# Fitting a minibinder to a helix and strand of prefoldin

The surface covered by this 68-residue minibinder consists of a helix, a loop and neighboring strands of the target, prefoldin subunit alpha from a Nitrososphaerales archaeon. All structures and binding outcomes here are computed, and none is measured.

Target: MSDQERIQSLAMELRMLEGYFGEINTRESLLARAIVESRAALEAIRSFPSNETSDVLVPIGGGVFIEVSAKPPDKLLVSIGADVMIEKTKDGAVSFLEERIKELENAISNLEGQKAELAKRIESNRAIISSILEKQKKTQ

Starting binder: MRFRPEDAERISEEEFKRLLKELSKERLAYAFRRRDGSFKALFLREGGRQAKLEYDAKSDEYYVIYER

The predicted pose of the binder on its target:
């Protein structure tokens, strides 16, 4: 296999590896946002006044909010996906969200491992290409 | 997400209103107003630290708290 064919093959592989690395970054970004949203929900549940009626801003879409007078809730409705809501106590909702965060963190940890391995392969391919190109410059 | 009491920065009412206007461009996670007029809001910021704005009606004090 000629040096030119080797460079073309390695460059093709490098583009594919870089593309996959980018896809993992996108997935991590989505998971990170899901964690932030889950933690914000935990903060909201813990910050809700527990012993008095309060005014709550409720979004109705399009950047429009209504102000609603709300007593402390006994139960919360929690979305579990596919347009399904279940009723949970405050403690149940907290436990559910904490478990969701743990699962998201584990998924991010797995993606970080895959990224580390891809980074090694990308760097290796770049080094080989650079070495071949340096040799070509010396024979000219 | 972590907000610690020692990270709360006391601010003027004027600065509170300025920050409220600025942060209102971000996504509001929650806002609660108590009967005594005390207020809490959490704003989720893309590319920045999450921020809480709080008013304590008992002390007539305004705070901003940034996530660590």

The binder's first strand pairs backbone to backbone with target D55 and L57, while its side chains reach the target helix around A40 to S47 and the loop at P49 and E52. Substitutions always refer to the binder. Each candidate is built on, and compared with, the working design, meaning the best so far.

## 1. R27E and R35K

Both positions lie in binder loops. R27 forms a salt bridge with target E37, and R35 has a backbone hydrogen bond with target E52. The prediction is essentially no change, so the working design stays. E27 bridges to target R33 instead, while K35 only grazes target E52 and T53. Because the helix offers both charges here, one salt bridge may simply replace another.

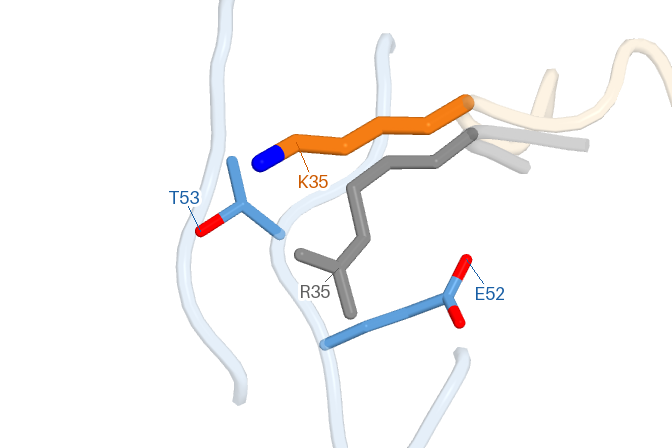
R35K beside target E52 and T53, with the old side chain gray, the new one orange and target residues blue. Here and below, any dashes link polar atoms that lie close in one sampled model; the text follows the consensus of the predictions, so the two can differ.

## 2. R34H

R34, on the first strand, rests against target P49 and forms a salt bridge with target E52. In the modelled complex, the variant binds less favorably and is dropped. No reliable placement emerges. Histidine is shorter and mostly uncharged, and its rigid ring may reach the target loop less easily than a flexible side chain.

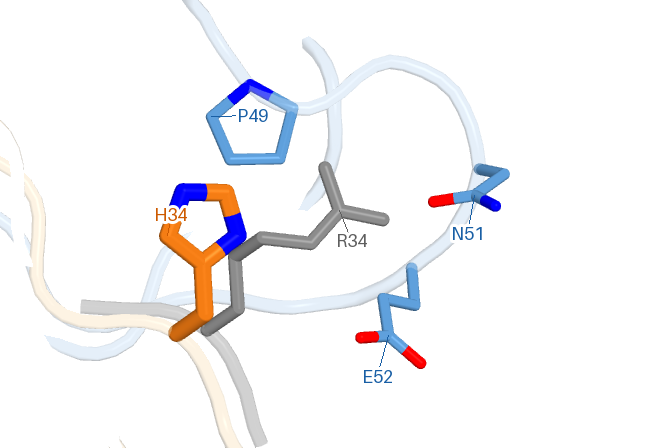
R34H with target P49, N51 and E52.

## 3. R27V, Y30K, R33P and Q50M

Binder R27 bridges to target E37, and Y30 lies across target E43, A44 and S47. Binder R33 pairs its backbone with target D55, while Q50, on the third strand, brushes target V36. With these substitutions, predicted binding weakens, and none is kept. The binding geometry becomes uncertain. Proline is a plausible culprit because it lacks the backbone NH used in strand pairing, but the four effects cannot be separated.

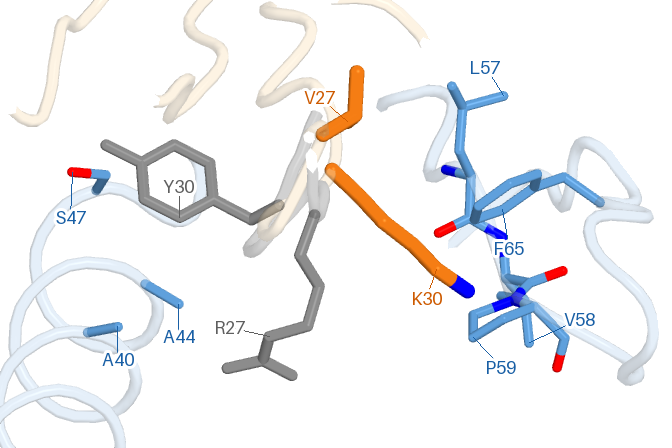
Y30K and R27V overlaid on the working design's pose, near target A40, A44, S47, L57 and F65.

## 4. A31V, F32E, R35F and L44I

Binder A31 pairs with target L57, and F32 nestles among target S47, F48, P49 and V56. R35 hydrogen-bonds to target E52, and L44, on the second strand, touches target V36 and A40. The variant's computed binding is judged worse, so it is set aside. It has no dependable pose. Putting a carboxylate into the largely nonpolar pocket around binder position 32 is probably costly, although the other substitutions may contribute.

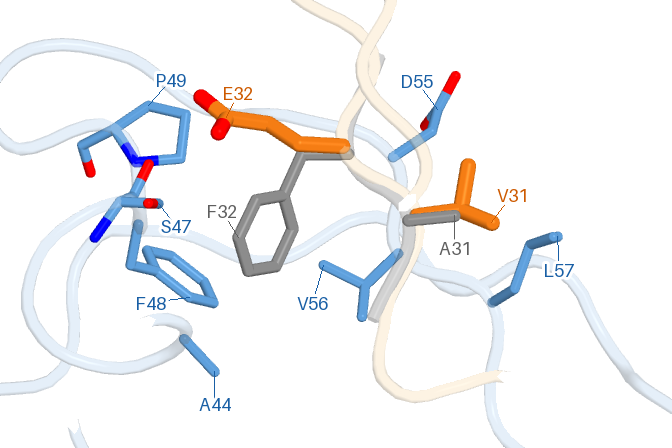
F32E and A31V overlaid on the working design's pose, with target S47, F48, P49, V56 and L57.

## 5. L28T and R35V

Binder L28 reaches from its loop to target L57 and F65, and R35 meets target E52. This candidate is a predicted regression and is discarded. The model cannot place it with confidence. Threonine offers less reach and less nonpolar surface than leucine, which may suit those two hydrophobic target residues poorly, though R35V could also be responsible.

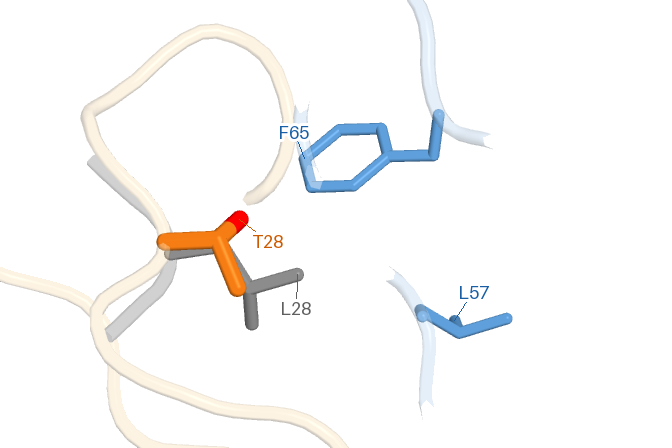
L28T with target L57 and F65.

## 6. F32R

The ring of binder F32 fills the space between target S47, F48, P49 and V56. In the modelled complex, F32R binds less favorably, and phenylalanine stays. No convincing pose is found, and this time a single substitution accounts for it. Together with the glutamate in candidate 4, this suggests that the pocket accepts neither charge in place of a ring.

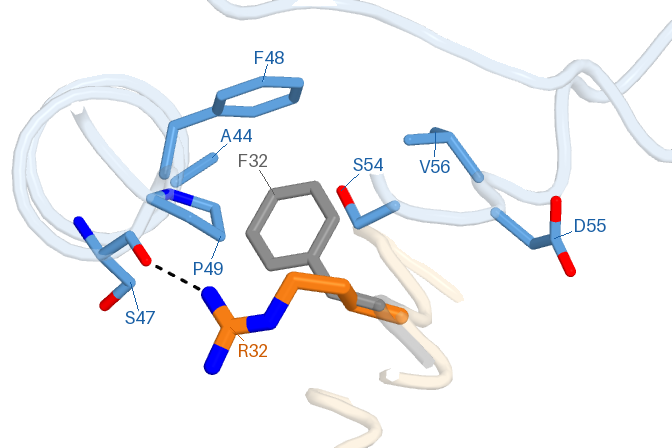
F32R among target A44, S47, F48, P49 and V56.

## 7. L28I and A31L

Binder L28 and A31 both touch target L57, and L28 also meets target F65. With this pair, expected binding weakens, and the working design is unchanged. The pose is again unresolved. Both replacements are hydrophobic, so shape is the likelier problem: isoleucine branches close to the backbone, and leucine at position 31 may crowd the paired strands.

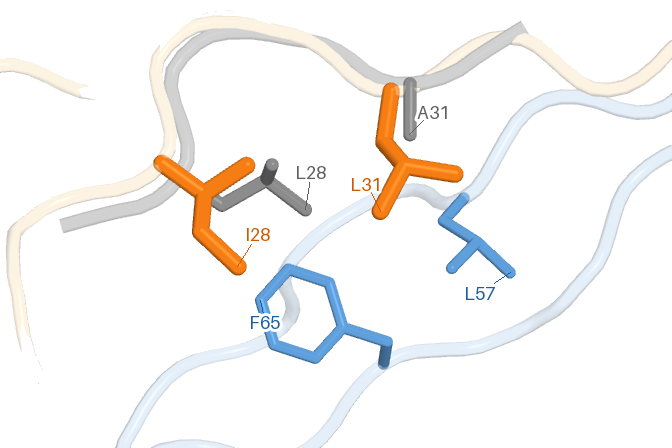
A31L and L28I with target L57 and F65.

## 8. M1Q, Y30L, R34D and R35Q

Binder M1 touches target R39 and A40, Y30 covers the target helix, and R34 and R35 both engage target E52. The variant is predicted to bind worse and is not retained. Without a trustworthy pose, the reasons are tentative. Aspartate would bring a negative charge toward target E52, and leucine would cover less of the helix than a ring does.

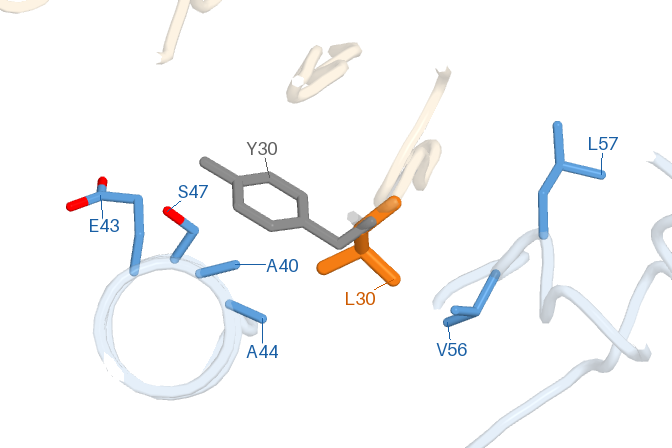
Y30L with target A40, E43, A44 and S47.

## 9. Y30F, A31S, R34Q and L44E

Binder Y30 lies on the helix and hydrogen-bonds to target S47, while A31 pairs with target L57. R34 bridges to target E52, and L44 touches target V36 and A40. The result is a predicted improvement, and this becomes the working design.

F30 keeps the helix packing without the hydrogen bond, and S31 preserves strand pairing. Q34 still touches target P49 and now hydrogen-bonds to target E52, so a positive charge is not essential there. E44 retains only target V36. Elsewhere, binder R2 and F3 settle against the helix as M1 and R27 lose their contacts. No single substitution can take the credit.

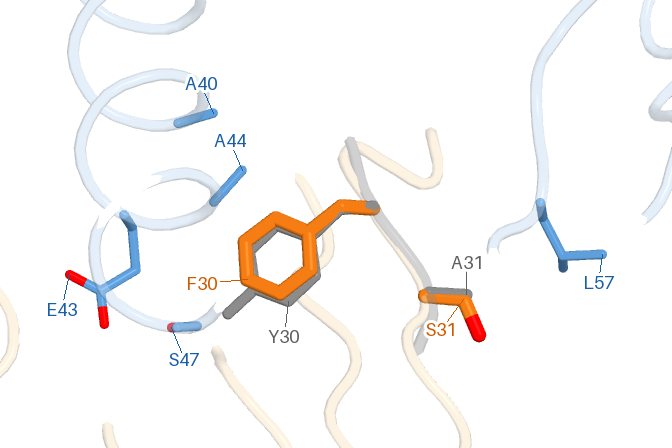
Y30F and A31S with target A40, E43, A44, S47 and L57.

## 10. F32Y

Binder F32 now contacts target A44 as well as S47, F48, P49 and V56. In the modelled complex, F32Y binds more favorably and is carried forward. Tyrosine keeps all that packing and adds a hydrogen bond to the backbone of target A44. The pocket apparently welcomes a polar group when the ring is preserved and a partner lies within reach.

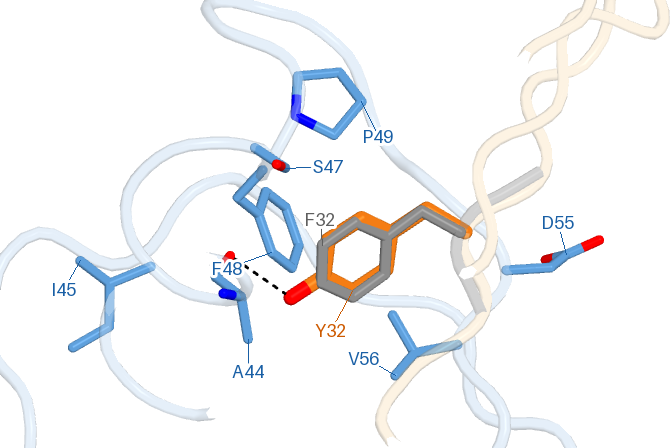
F32Y among target A44, S47, F48, P49 and V56.

## 11. A29W and E67D

Binder A29, on the first strand, scarcely reaches target A40, and binder E67, near the C-terminus, only skims target R39. With both substitutions, predicted binding improves, and both join the working design. W29 spreads across target R33, V36, E37 and A40, whereas D67 makes no lasting contact. Binder R33 loses a salt bridge to target E67. The broad indole probably drives the gain by covering unused helix surface, although it is not tested alone.

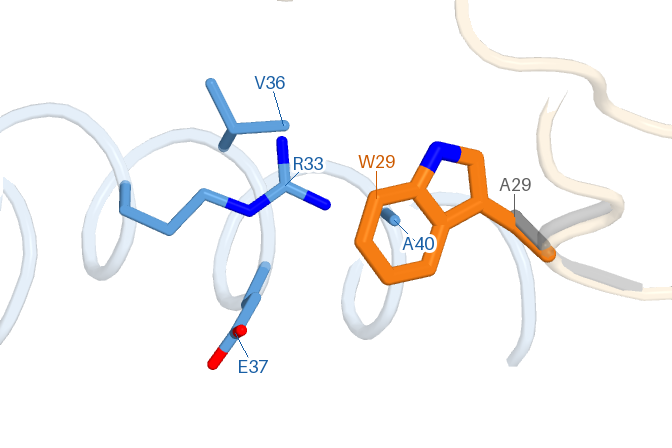
A29W with target R33, V36, E37 and A40.

## 12. F3M and L42A

Binder F3 touches target E43, and L42, on the second strand, rests on target A40 and E43. Computed binding is judged worse, so both original residues remain. M3 still meets target E43, but A42 loses steady contact, and binder W29 covers less of the helix. Despite some new contacts elsewhere, shortening leucine likely leaves a gap against the helix.

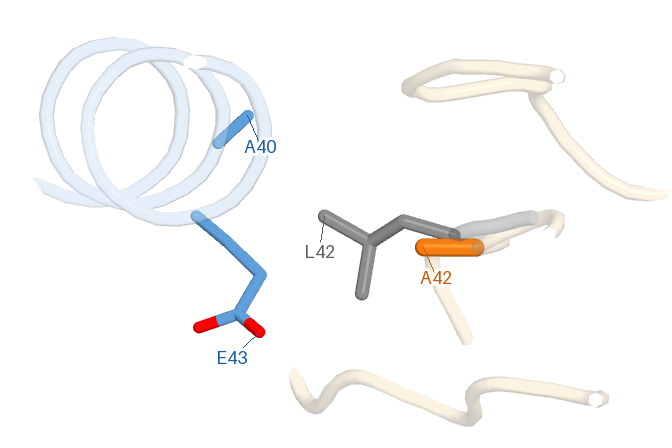
L42A with target A40 and E43.

## 13. F30Y

Binder F30 lies across target E43, A44 and S47, and this substitution restores the starting residue. It is a predicted step back, so phenylalanine is kept. Y30 regains its hydrogen bond to target S47, but binder K52 loses its own bond to that serine, and binder L42 and Q50 lose some helix packing. The hydroxyl may compete with K52 and disturb its neighbors, so a new hydrogen bond need not be a net gain.

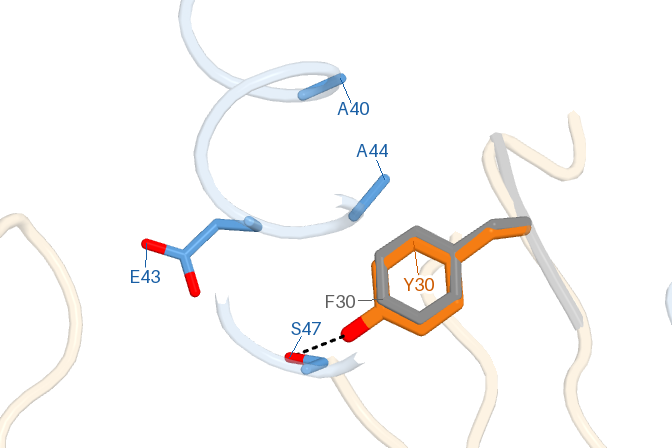
F30Y with target A40, E43, A44 and S47.

## 14. M1R, Q34L, K40N and E44L

Binder M1 touches target R39, and Q34 hydrogen-bonds to target E52. On the second strand, binder K40 bonds to the backbone of target S47, and E44 now bridges to target R33. In the modelled complex, this variant binds far less favorably and is dropped.

R1 and N40 make no stable contacts. L34 lies against target P49, E52 and S54, and L44 against target V36 and A40, but neither side chain can make its predecessor's polar bond. Binder W29 and F30 also shift. Losing three polar links together may explain the large decline, though their shares are unknown.

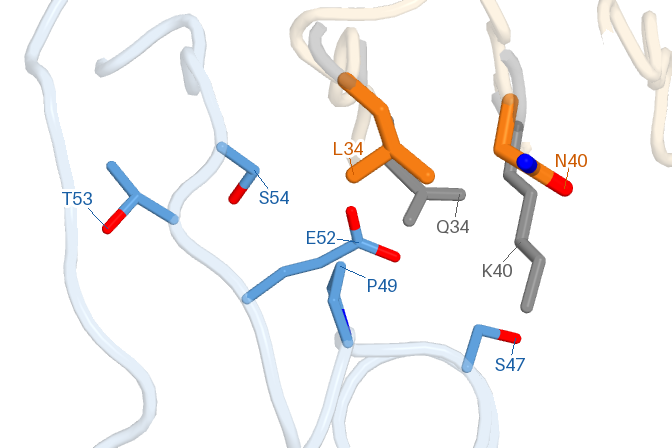
Q34L and K40N with target S47, P49, E52, T53 and S54.

## 15. R27K and Y32L

Binder R27 sits near the like-charged target R33, while Y32 fills its pocket and bonds to the backbone of target A44. With these substitutions, expected binding weakens, and neither is adopted. K27 hardly contacts the target. L32 still touches target S47, F48 and V56, but loses A44, P49 and the hydrogen bond. Leucine probably underfills the pocket, so hydrophobicity alone seems insufficient.

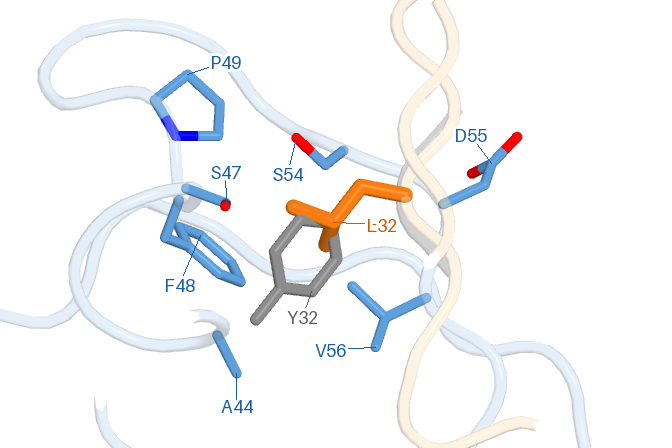
Y32L among target A44, S47, F48, P49 and V56.

## 16. M1L and L28M

Binder M1 touches target R39, and L28 at this stage contacts only target F65. The variant's computed binding is judged better, and it becomes the working design. L1 moves to target R46, binder R2 packs against target R39, and M28 spans both target L57 and F65. Methionine's long, unbranched side chain may fit where threonine and isoleucine seemed not to, but M1L could share the credit.

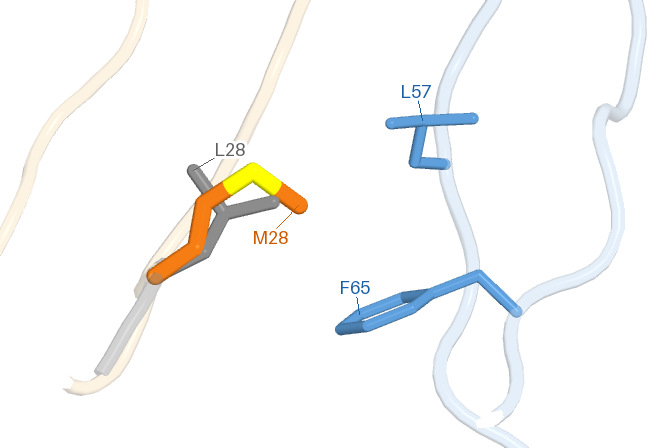
L28M with target L57 and F65.

## What this target wants from a binder

Candidate 16 is the best design overall, with a confidently modelled interface and predicted binding far better than at the start. It carries M1L, L28M, A29W, Y30F, A31S, F32Y, R34Q, L44E and E67D.

Final binder: LRFRPEDAERISEEEFKRLLKELSKERMWFSYRQRDGSFKALFEREGGRQAKLEYDAKSDEYYVIYDR

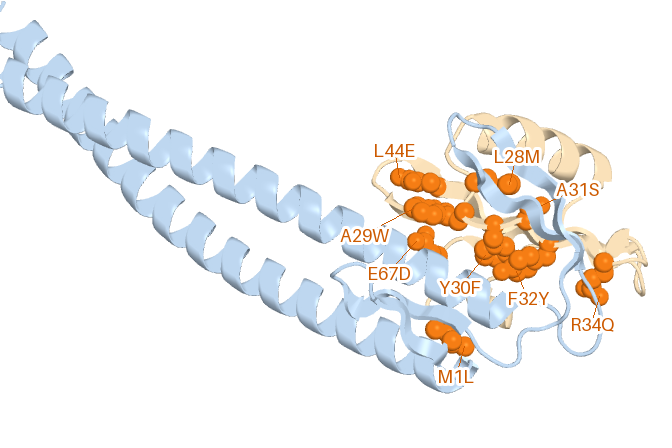
The final complex, with the target pale blue, the binder pale orange and side chains that differ from the start as orange spheres.

The predictions favor an interface built around the binder's first strand. Binder positions 31 and 33 pair with target L57 and D55, apparently best with a small residue at 31 and no proline at 33. Three aromatics face the helix and adjoining pocket: tryptophan at 29, phenylalanine at 30 and tyrosine at 32. The best-isolated preferences are for a hydroxyl on the ring at 32 and none at 30.

Around this core, the favored designs place a flexible hydrophobic residue at binder position 28 against target L57 and F65, and leucine at 42 against target A40 and E43. They also keep polar links from binder Q34 to target E52, binder K40 and K52 to target S47, and binder E44 to target R33.

The predictions argue against a charged or smaller residue at binder position 32 and histidine at 34. Less certainly, since these changes come in groups, they disfavor β-branching at 28, bulk at 31, truncation at 42 and removing several polar links at once.